Our target was a zinc-ribbon 15 domain-containing protein from Dactylosporangium: MLIFGWGWRVKHLRTLTLRCPYCGNTVAHPLYKKVLKLSLFFVPLIPLRVKHTVQCTACATERDAEPALIS

Our starting binder was an antibody Fv: VH: QVQLVQSGAEVKKPGSSVKVSCKASGGSISNLYISWVRQAPGQGLEWMGWIRAKYGETNYAQKFQGRVIITADESSNTAYMELNSLKSEDTAVYYCAKHAHRISYDGGPTPYLILVIWGQGTMVTVSS VL: DIVLTQTPLSLPVSLGDQASISCRSSQSLVDDDGNNELHWYLQKPGQSPKLLIYKASIRRSGVPDRFSGSGSGTDFTLKISRVEAEDLGVYFCSQDVNGDTATFGAGTKLELK

The predicted pose of the binder on its target:
Amino acid sequence: MLIFGWGWRVKHLRTLTLRCPYCGNTVAHPLYKKVLKLSLFFVPLIPLRVKHTVQCTACATERDAEPALIS
Amino acid sequence: QVQLVQSGAEVKKPGSSVKVSCKASGGSISNLYISWVRQAPGQGLEWMGWIRAKYGETNYAQKFQGRVIITADESSNTAYMELNSLKSEDTAVYYCAKHAHRISYDGGPTPYLILVIWGQGTMVTVSS
Amino acid sequence: DIVLTQTPLSLPVSLGDQASISCRSSQSLVDDDGNNELHWYLQKPGQSPKLLIYKASIRRSGVPDRFSGSGSGTDFTLKISRVEAEDLGVYFCSQDVNGDTATFGAGTKLELK
């Protein structure tokens, strides 16, 4: 019997001090890596999608992270 | 910084309607989502609905569907909440609040019900 | 509708105490992106609510670090490590996991003994 499932795995990578382009404040921005993984036999094995997001802690804006922030 | 300033207190009779205004300053309402939340005296918070001012898109809580009308006027930078067929149970402070933004390179803004800036509240009293 | 149950409803404290407030959801608050869409607000007496913590654990800029949020799925906690006078008021949790509607918990009143 083949068991499939999928789910997001979210990891906080680091927190950066950035100027938010939407509110103009220079505040903490936690950076997250989000990986959608396919699970086989209850083991998350295959990444289906990867994205990175940052959060502005002043205005709570969520946005996709610029490539420079990821490296 | 965006600020939200609401209209003054109102006293209404049962069966009537009230229209509360929420004027934005320090930024345009056009790219914002605005929610309305009420609080009866001594009670908790109750979300009523939101509007995306730019397109007039709204969504209402089931409890208020059919009685609430949320609108926005971009030229006056003001959102409005109208509640019809008032009852004594509608006596409450009514707040407007600005949502946080969620920006995707592919998808554009979506409703994102984290209420980051609140108006001062408008007391509406419904009494016979 | 998703029901949020806060406990306790009233939390008497002395200044300097640690305080802990629970919010339990009738359904998982993990959204399609893997976020816990649970948020905490403080309403001080005579004031509008103010956002403290969003997405369970992200503290808003300007909120003192004595505030922390934790939890995932259905069980969430707000902790205050050393209560100060300006922390008194009513704490509400809220959720928007489905992305288009919100509900609030009934509130927890933090008050002096």
């Amino acid at each position: 019997m083949l068991i499939f499932g999928w789910g997001w795995r979210v990891k906080h990578l680091r927190t950066l001090t950035l100027r938010c382009p939407y509110c103009g404040n220079t505040v903490a921005h936690p950076l997250y890596k989000k990986v959608l993984k396919l699970s086989l036999f209850f083991v998350p094995l295959i990444p289906l999608r990867v994205k990175h997001t940052v959060q502005c802690t002043a205005c709570a804006t969520e946005r996709d992270a610029e490539p420079a922030l990821i490296s | 910084q965006v600020q939200l300033v609401q209209s003054g207190a109102e006293v209404k009779k049962p069966g009537s309607s009230v229209k509360v205004s929420c004027k934005a300053s320090g930024g345009s309402i056009s790219n914002l989502y605005i929610s309305w939340v009420r609080q009866a005296p001594g009670q908790g918070l109750e979300w009523m609905g939101w509007i995306r001012a730019k397109y007039g898109e709204t969504n209402y809580a089931q409890k208020f569907q059919g009685r609430v009308i949320i609108t926005a006027d971009e030229s006056s930078n003001t959102a409005y909440m109208e509640l019809n067929s008032l009852k004594s149970e509608d006596t409450a402070v009514y707040y407007c609040a600005k949502h946080a933004h969620r920006i995707s390179y592919d998808g554009g803004p979506t409703p994102y019900l984290i209420l980051v800036i609140w108006g001062q509240g408008t007391m509406v009293t419904v009494s016979s | 509708d998703i029901v949020l149950t806060q406990t306790p409803l009233s939390l008497p404290v002395s200044l300097g105490d640690q305080a802990s407030i629970s919010c339990r959801s009738s359904q998982s608050l993990v959204d399609d992106d893997g976020n816990n869409e649970l948020h905490w607000y403080l309403q001080k007496p005579g004031q509008s609510p103010k956002l403290l913590i969003y997405k369970a654990s992200i503290r808003r800029s300007g909120v003192p670090d004595r505030f922390s949020g934790s939890g995932s799925g259905t069980d969430f906690t707000l902790k205050i490590s050393r209560v100060e006078a300006e922390d008194l008021g009513v704490y509400f949790c809220s959720q928007d996991v489905n992305g288009d509607t919100a509900t609030f918990g009934a509130g927890t009143k933090l008050e002096l003994k």

The site lay mostly on strands, centred on the target's stretch from Gln55 to Asp64. CDR-H3 ran alongside Ala60 to Asp64, CDR-L2 covered Gln55 to Ala58, and CDR-L1 faced Trp8, Lys34 and Lys51.

I'll mark binder residues H: or L: for the heavy or light chain, numbered sequentially along each, and leave target residues unprefixed. Each candidate was made from the best design so far, the template. Every structure and binding change I describe was computed, and none was measured.

## Candidate 1: H:102 and H:103

We began with H:arginine 102 to histidine and H:isoleucine 103 to leucine, and the modelled interaction got weaker. Histidine offered Glu62 a hydrogen bond in place of a salt bridge. Leucine lost the packing against Tyr22 and Arg63, along with the backbone pairing to Glu62. Either substitution could have been responsible, and neither was kept.

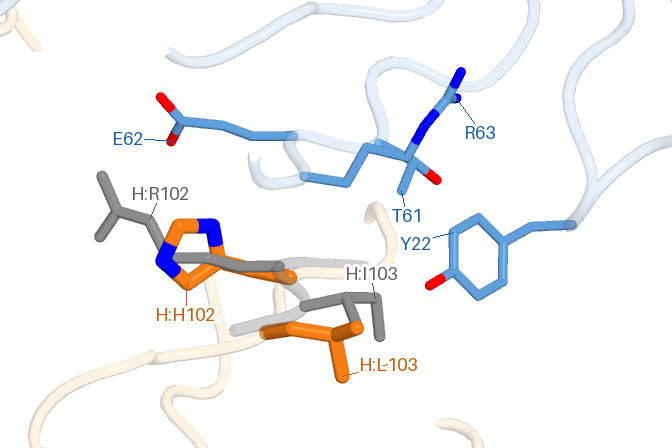
H:arginine 102 to histidine and H:isoleucine 103 to leucine near Tyr22, Glu62 and Arg63, with old side chains gray, new ones orange and target residues blue. Each close-up shows one of several predicted models, with close polar atoms joined by dashes; the description keeps to bonds found in a majority of the models.

## Candidate 2: H:101

H:histidine 101 to phenylalanine was predicted to boost binding. The residue kept its backbone pairing with Glu62 but stopped resting on Thr61. The gains came nearby, in new hydrogen bonds from H:Ile103 and H:Tyr105 to the backbones of Asp64 and Ala65, and from H:Tyr112 to Glu62. Perhaps phenylalanine seated the whole loop better. This became the template.

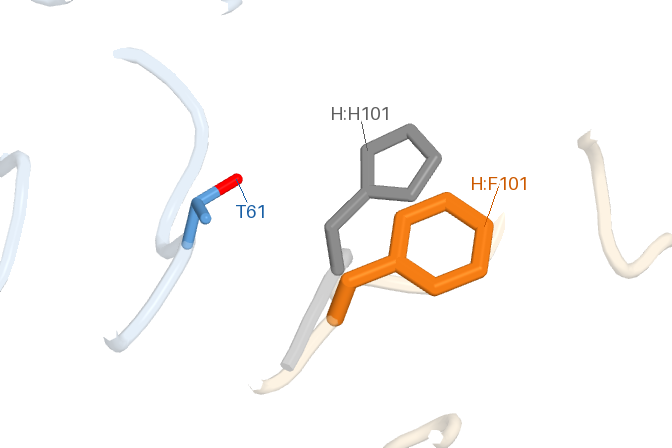
H:histidine 101 to phenylalanine beside Thr61.

## Candidate 3: H:103

With H:isoleucine 103 to valine, predicted binding hardly moved. Valine gave up Thr61 but kept the Tyr22 packing and the backbone bonds to Glu62 and Asp64, so isoleucine's extra carbon seemed dispensable. The template stayed.

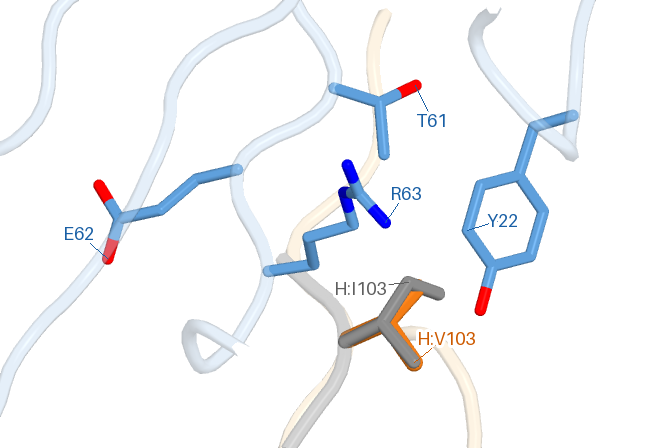
H:isoleucine 103 to valine near Tyr22, Thr61 and Glu62.

## Candidate 4: H:100

Next came H:alanine 100 to phenylalanine, which was predicted to diminish binding sharply. Alanine's methyl group had sat against Ala60, whereas the variant could not be placed reliably. There was probably no room for a ring, and alanine remained.

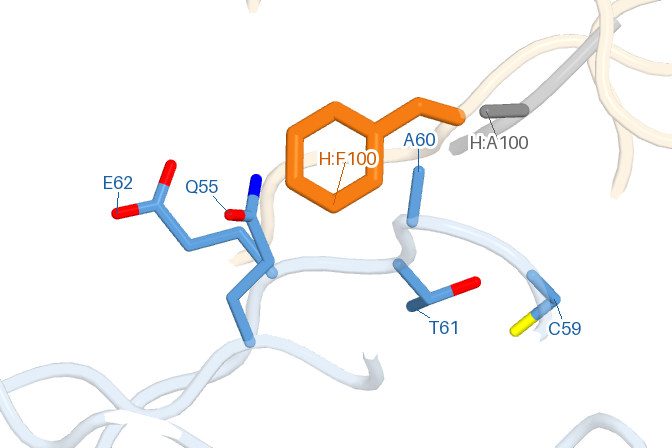
H:alanine 100 to phenylalanine near Cys59, Ala60 and Thr61.

## Candidate 5: CDR-H3 and CDR-L2

This candidate combined H:serine 104 to tyrosine, H:tyrosine 105 to lysine, L:lysine 55 to threonine and L:arginine 60 to valine. The modelled interaction got much weaker. Although H:Tyr104 reached Glu62, threonine forfeited the salt bridge to that glutamate. Hydrogen bonds to the target backbone also vanished, from H:105 to Ala65 and Glu66 and from L:60 to Ala58. Those losses apparently outweighed the gains, and the set was dropped.

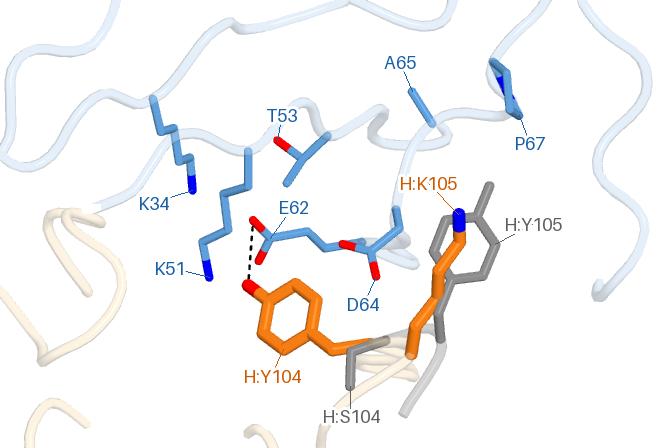
H:serine 104 to tyrosine and H:tyrosine 105 to lysine near Glu62, Asp64 and Ala65.

## Candidate 6: Loops and framework

Together, H:isoleucine 103 to tyrosine, H:valine 116 to phenylalanine, L:aspartate 33 to asparagine and L:tyrosine 54 to tryptophan were predicted to diminish binding greatly. The larger rings at H:116 and L:54 added packing. However, H:Tyr103 lost Tyr22 and the backbone bond to Asp64, while neutral L:Asn33 surrendered the salt bridges to Lys34 and Lys51. Extra bulk seemed a poor exchange, and the template stood.

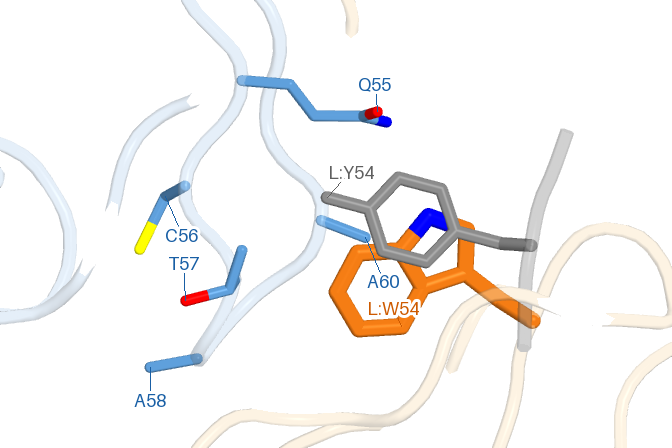
L:tyrosine 54 to tryptophan near Gln55, Cys56, Thr57 and Ala60.

## Candidate 7: H:99 and H:105

With H:histidine 99 to glutamine and H:tyrosine 105 to phenylalanine, the modelled interaction got stronger. Neither residue at H:99 touched the target consistently. At H:105, removing the hydroxyl traded hydrogen bonds to Ala65 and Glu66 for packing against Ala65, while the Asp64 contacts held. H:Phe101 also settled against Tyr22 and Thr61. We can't divide the credit, and both substitutions entered the template.

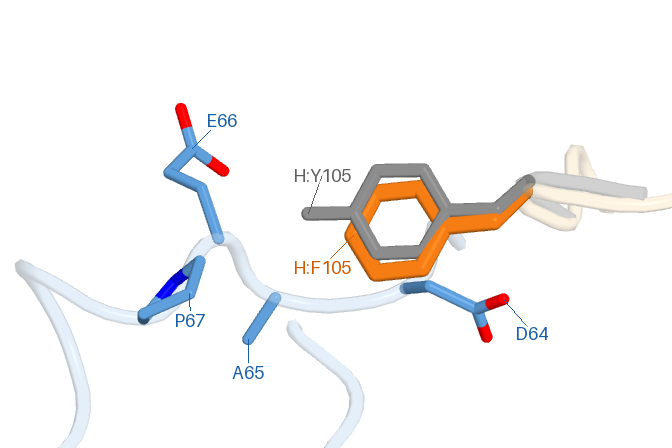
H:tyrosine 105 to phenylalanine alongside Asp64 to Pro67.

## Candidate 8: H:104

H:serine 104 to glycine left predicted binding essentially unchanged. Both residues only grazed Asp64, suggesting that the serine side chain contributed little. The template kept serine.

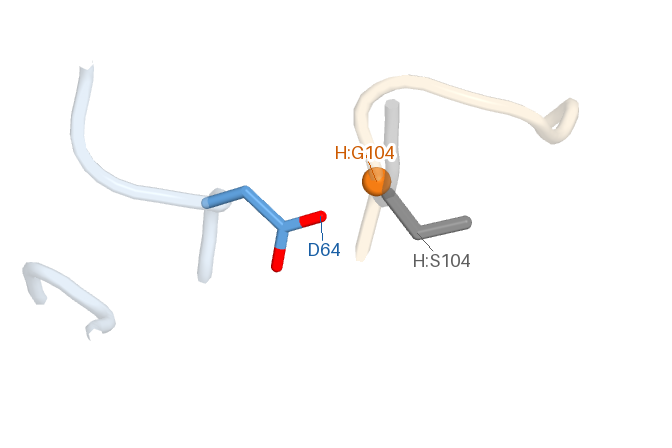
H:serine 104 to glycine beside Asp64.

## Candidate 9: H:105 and L:60

Pairing H:phenylalanine 105 to arginine with L:arginine 60 to serine weakened the modelled interaction. The new arginine still met Asp64, but formed no salt bridge and lost the Ala65 packing. The short serine, meanwhile, made no hydrogen bond to Ala58. Both losses may have mattered, and neither substitution went forward.

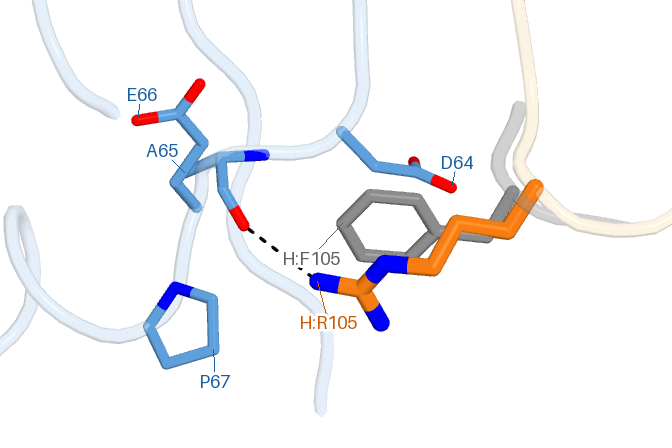
H:phenylalanine 105 to arginine near Asp64, Ala65 and Glu66.

## Candidate 10: Across three loops

Here we had H:phenylalanine 105 to lysine, H:tyrosine 112 to lysine, L:aspartate 33 to glutamine and L:isoleucine 58 to asparagine. They were predicted to diminish binding. The lysines lost the rings' contacts with Ala65 and Glu62, respectively. Glutamine offered only hydrogen bonds where aspartate had made salt bridges, and asparagine exchanged packing on Tyr32 and Gln55 for a hydrogen bond to Tyr32. No single cause was isolated, and the template stayed.

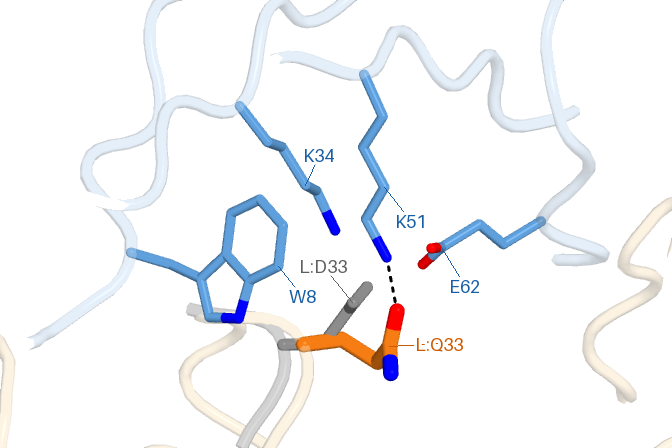
L:aspartate 33 to glutamine among Trp8, Lys34, Lys51 and Glu62.

## Candidate 11: CDR-H3 and CDR-L1

After H:phenylalanine 101 to glycine, H:isoleucine 103 to methionine, L:aspartate 32 to serine and L:aspartate 33 to valine, the modelled interaction was far weaker. Backbone bonds to Trp8, Glu62 and Asp64 survived, which points toward the side chains. Glycine had nothing to lay against Tyr22 and Thr61, and valine had no charge for Lys34 and Lys51. The candidate was set aside.

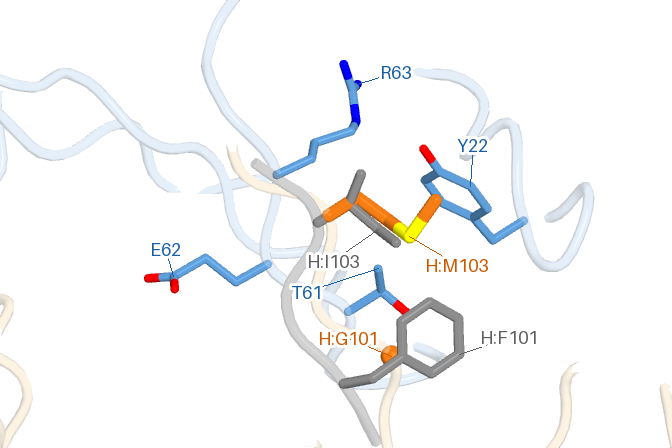
H:phenylalanine 101 to glycine and H:isoleucine 103 to methionine near Tyr22, Thr61 and Arg63.

## Candidate 12: H:103 and the light chain

H:isoleucine 103 to serine came with L:aspartate 33 to glycine, L:isoleucine 58 to asparagine and L:arginine 59 to asparagine. Predicted binding diminished steeply. Serine hydrogen-bonded to Tyr22 instead of packing against it, glycine lost the lysine salt bridges, and L:Asn58 merely brushed Tyr32. L:59 was peripheral before and after. Losing nonpolar contact and charge pairing together probably explained the result, and nothing was retained.

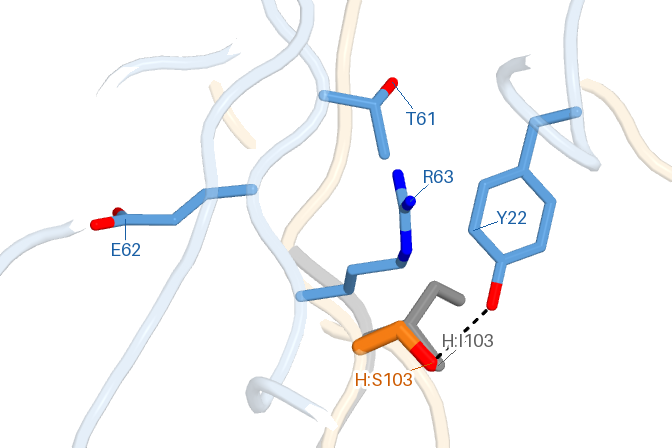
H:isoleucine 103 to serine near Tyr22, Glu62 and Arg63.

## Candidate 13: CDR-H3 and CDR-L2

Now take H:phenylalanine 101 to glutamate, H:phenylalanine 105 to leucine, L:arginine 59 to serine and L:arginine 60 to tyrosine. The modelled interaction got much weaker. The old rings had covered Tyr22, Thr61, Asp64 and Ala65, but no trustworthy pose emerged for comparison. Repulsion between the new glutamate and Glu62 is therefore only a guess. The template was unchanged.

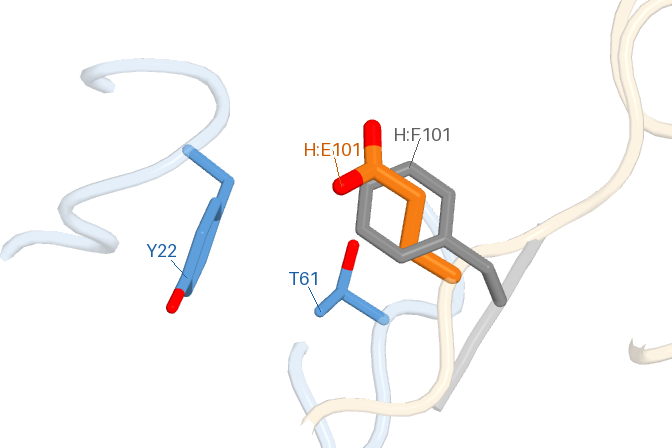
H:phenylalanine 101 to glutamate near Tyr22 and Thr61.

## Candidate 14: H:101 and H:116

H:phenylalanine 101 to valine plus H:valine 116 to isoleucine left the modelled interaction about level. H:Val101 lost the Tyr22 and Thr61 packing but stayed paired with Glu62, and H:116 leaned on Cys59 as before. A ring at H:101 thus seemed optional, at least in this pairing, though the template kept both of its residues.

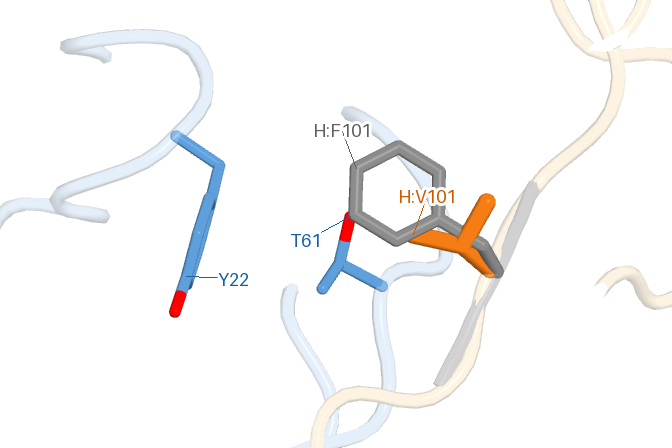
H:phenylalanine 101 to valine near Tyr22 and Thr61.

## Candidate 15: Loops and framework

Together, H:isoleucine 103 to valine, H:tyrosine 112 to leucine, L:asparagine 35 to aspartate and L:tyrosine 54 to glutamine were predicted to boost binding. Valine and glutamine preserved their predecessors' contacts, while leucine largely let go of Glu62. L:Asp35 took over the Lys34 salt bridge from L:Asp33, despite lying near the negative Glu62. Elsewhere, H:Ile114 met Ala60, L:Ile58 met Pro30, and L:Lys55 hydrogen-bonded to Gln55. Smaller side chains may have allowed a closer fit. All four joined the template.

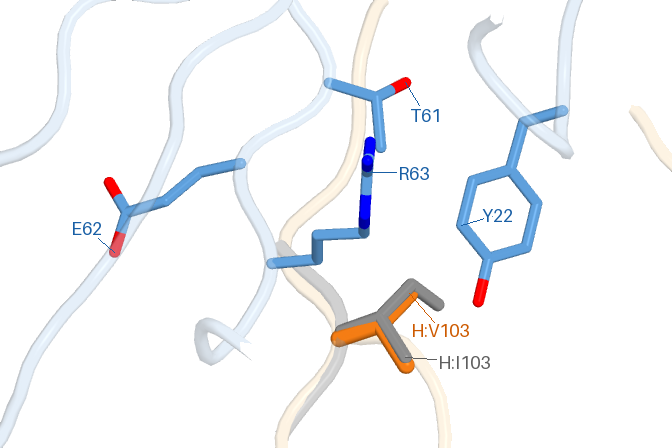
H:isoleucine 103 to valine near Tyr22 and Glu62.

## Candidate 16: L:60

On its own, L:arginine 60 to tryptophan made the modelled interaction weaker. The indole lay against Thr57 and Ala60, but the hydrogen bond to Ala58 disappeared. L:Gln54 lost its bond to Cys56, and both it and H:Ile114 came off Ala60, as though the ring had crowded them out. Arginine stayed.

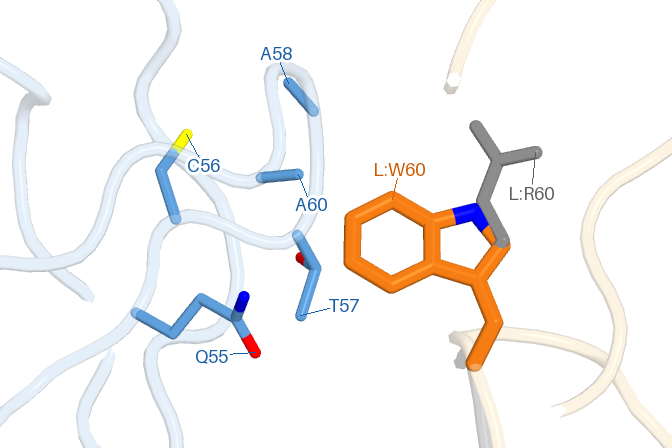
L:arginine 60 to tryptophan near Thr57, Ala58 and Ala60, with the old binder overlaid on the new pose.

## Candidate 17: H:100 and the light chain

H:alanine 100 to glutamate, L:glycine 34 to tyrosine, L:lysine 55 to leucine and L:isoleucine 58 to valine were predicted to diminish binding severely. Without a dependable pose, the new contacts were unknown. Enlarging H:100 beside Ala60 and removing the L:55 charge opposite Glu62 were plausible causes, echoing candidates 4 and 5. None was adopted.

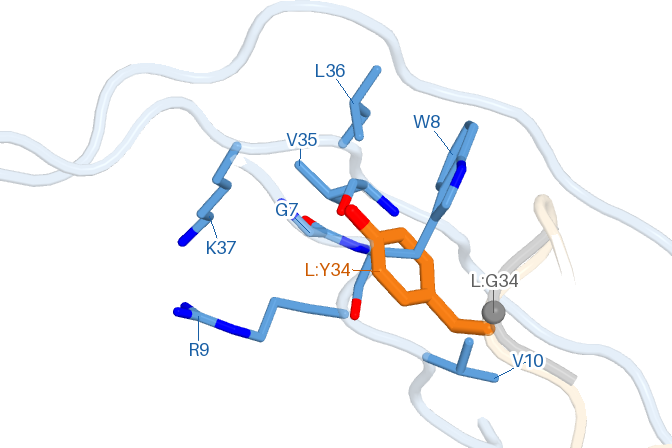
L:glycine 34 to tyrosine near Trp8 and Val10, with the variant overlaid on the template's pose.

## What this target asked for

The best design overall was candidate 15, which also carried the substitutions from candidates 2 and 7. Its modelled interaction was far stronger than at the start, and its pose was predicted with confidence.

Here is its sequence: VH: QVQLVQSGAEVKKPGSSVKVSCKASGGSISNLYISWVRQAPGQGLEWMGWIRAKYGETNYAQKFQGRVIITADESSNTAYMELNSLKSEDTAVYYCAKQAFRVSFDGGPTPLLILVIWGQGTMVTVSS VL: DIVLTQTPLSLPVSLGDQASISCRSSQSLVDDDGDNELHWYLQKPGQSPKLLIQKASIRRSGVPDRFSGSGSGTDFTLKISRVEAEDLGVYFCSQDVNGDTATFGAGTKLELK

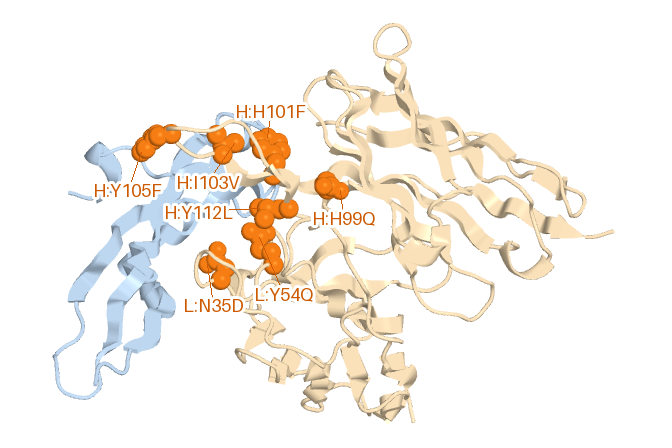
The final complex, with the target pale blue, the binder pale orange and side chains that differ from the start as orange spheres.

So what should you take away? The predictions favored a CDR-H3 whose backbone paired with Glu62 and Asp64, supported by nonpolar side chains. That meant a small alanine at H:100, phenylalanine or possibly valine at H:101, beta-branched valine or isoleucine at H:103 against Tyr22, and phenylalanine at H:105 over Asp64 and Ala65.

Around that core, they favored matched charges, with H:Arg102 and L:Lys55 at Glu62 and aspartates at L:33 and L:35 facing Lys51 and Lys34. L:Ile58 supplied packing against Pro30, Tyr32 and Gln55, while L:Gln54, L:Ser61 and L:Arg60 hydrogen-bonded to the backbone from Cys56 to Ala58.

The clearest things to avoid, each tested alone, were phenylalanine at H:100 and tryptophan at L:60. Removing the charge at L:33 or L:55, making L:58 polar, or putting a positive side chain at H:105 also accompanied weaker predicted binding every time, though always alongside other substitutions.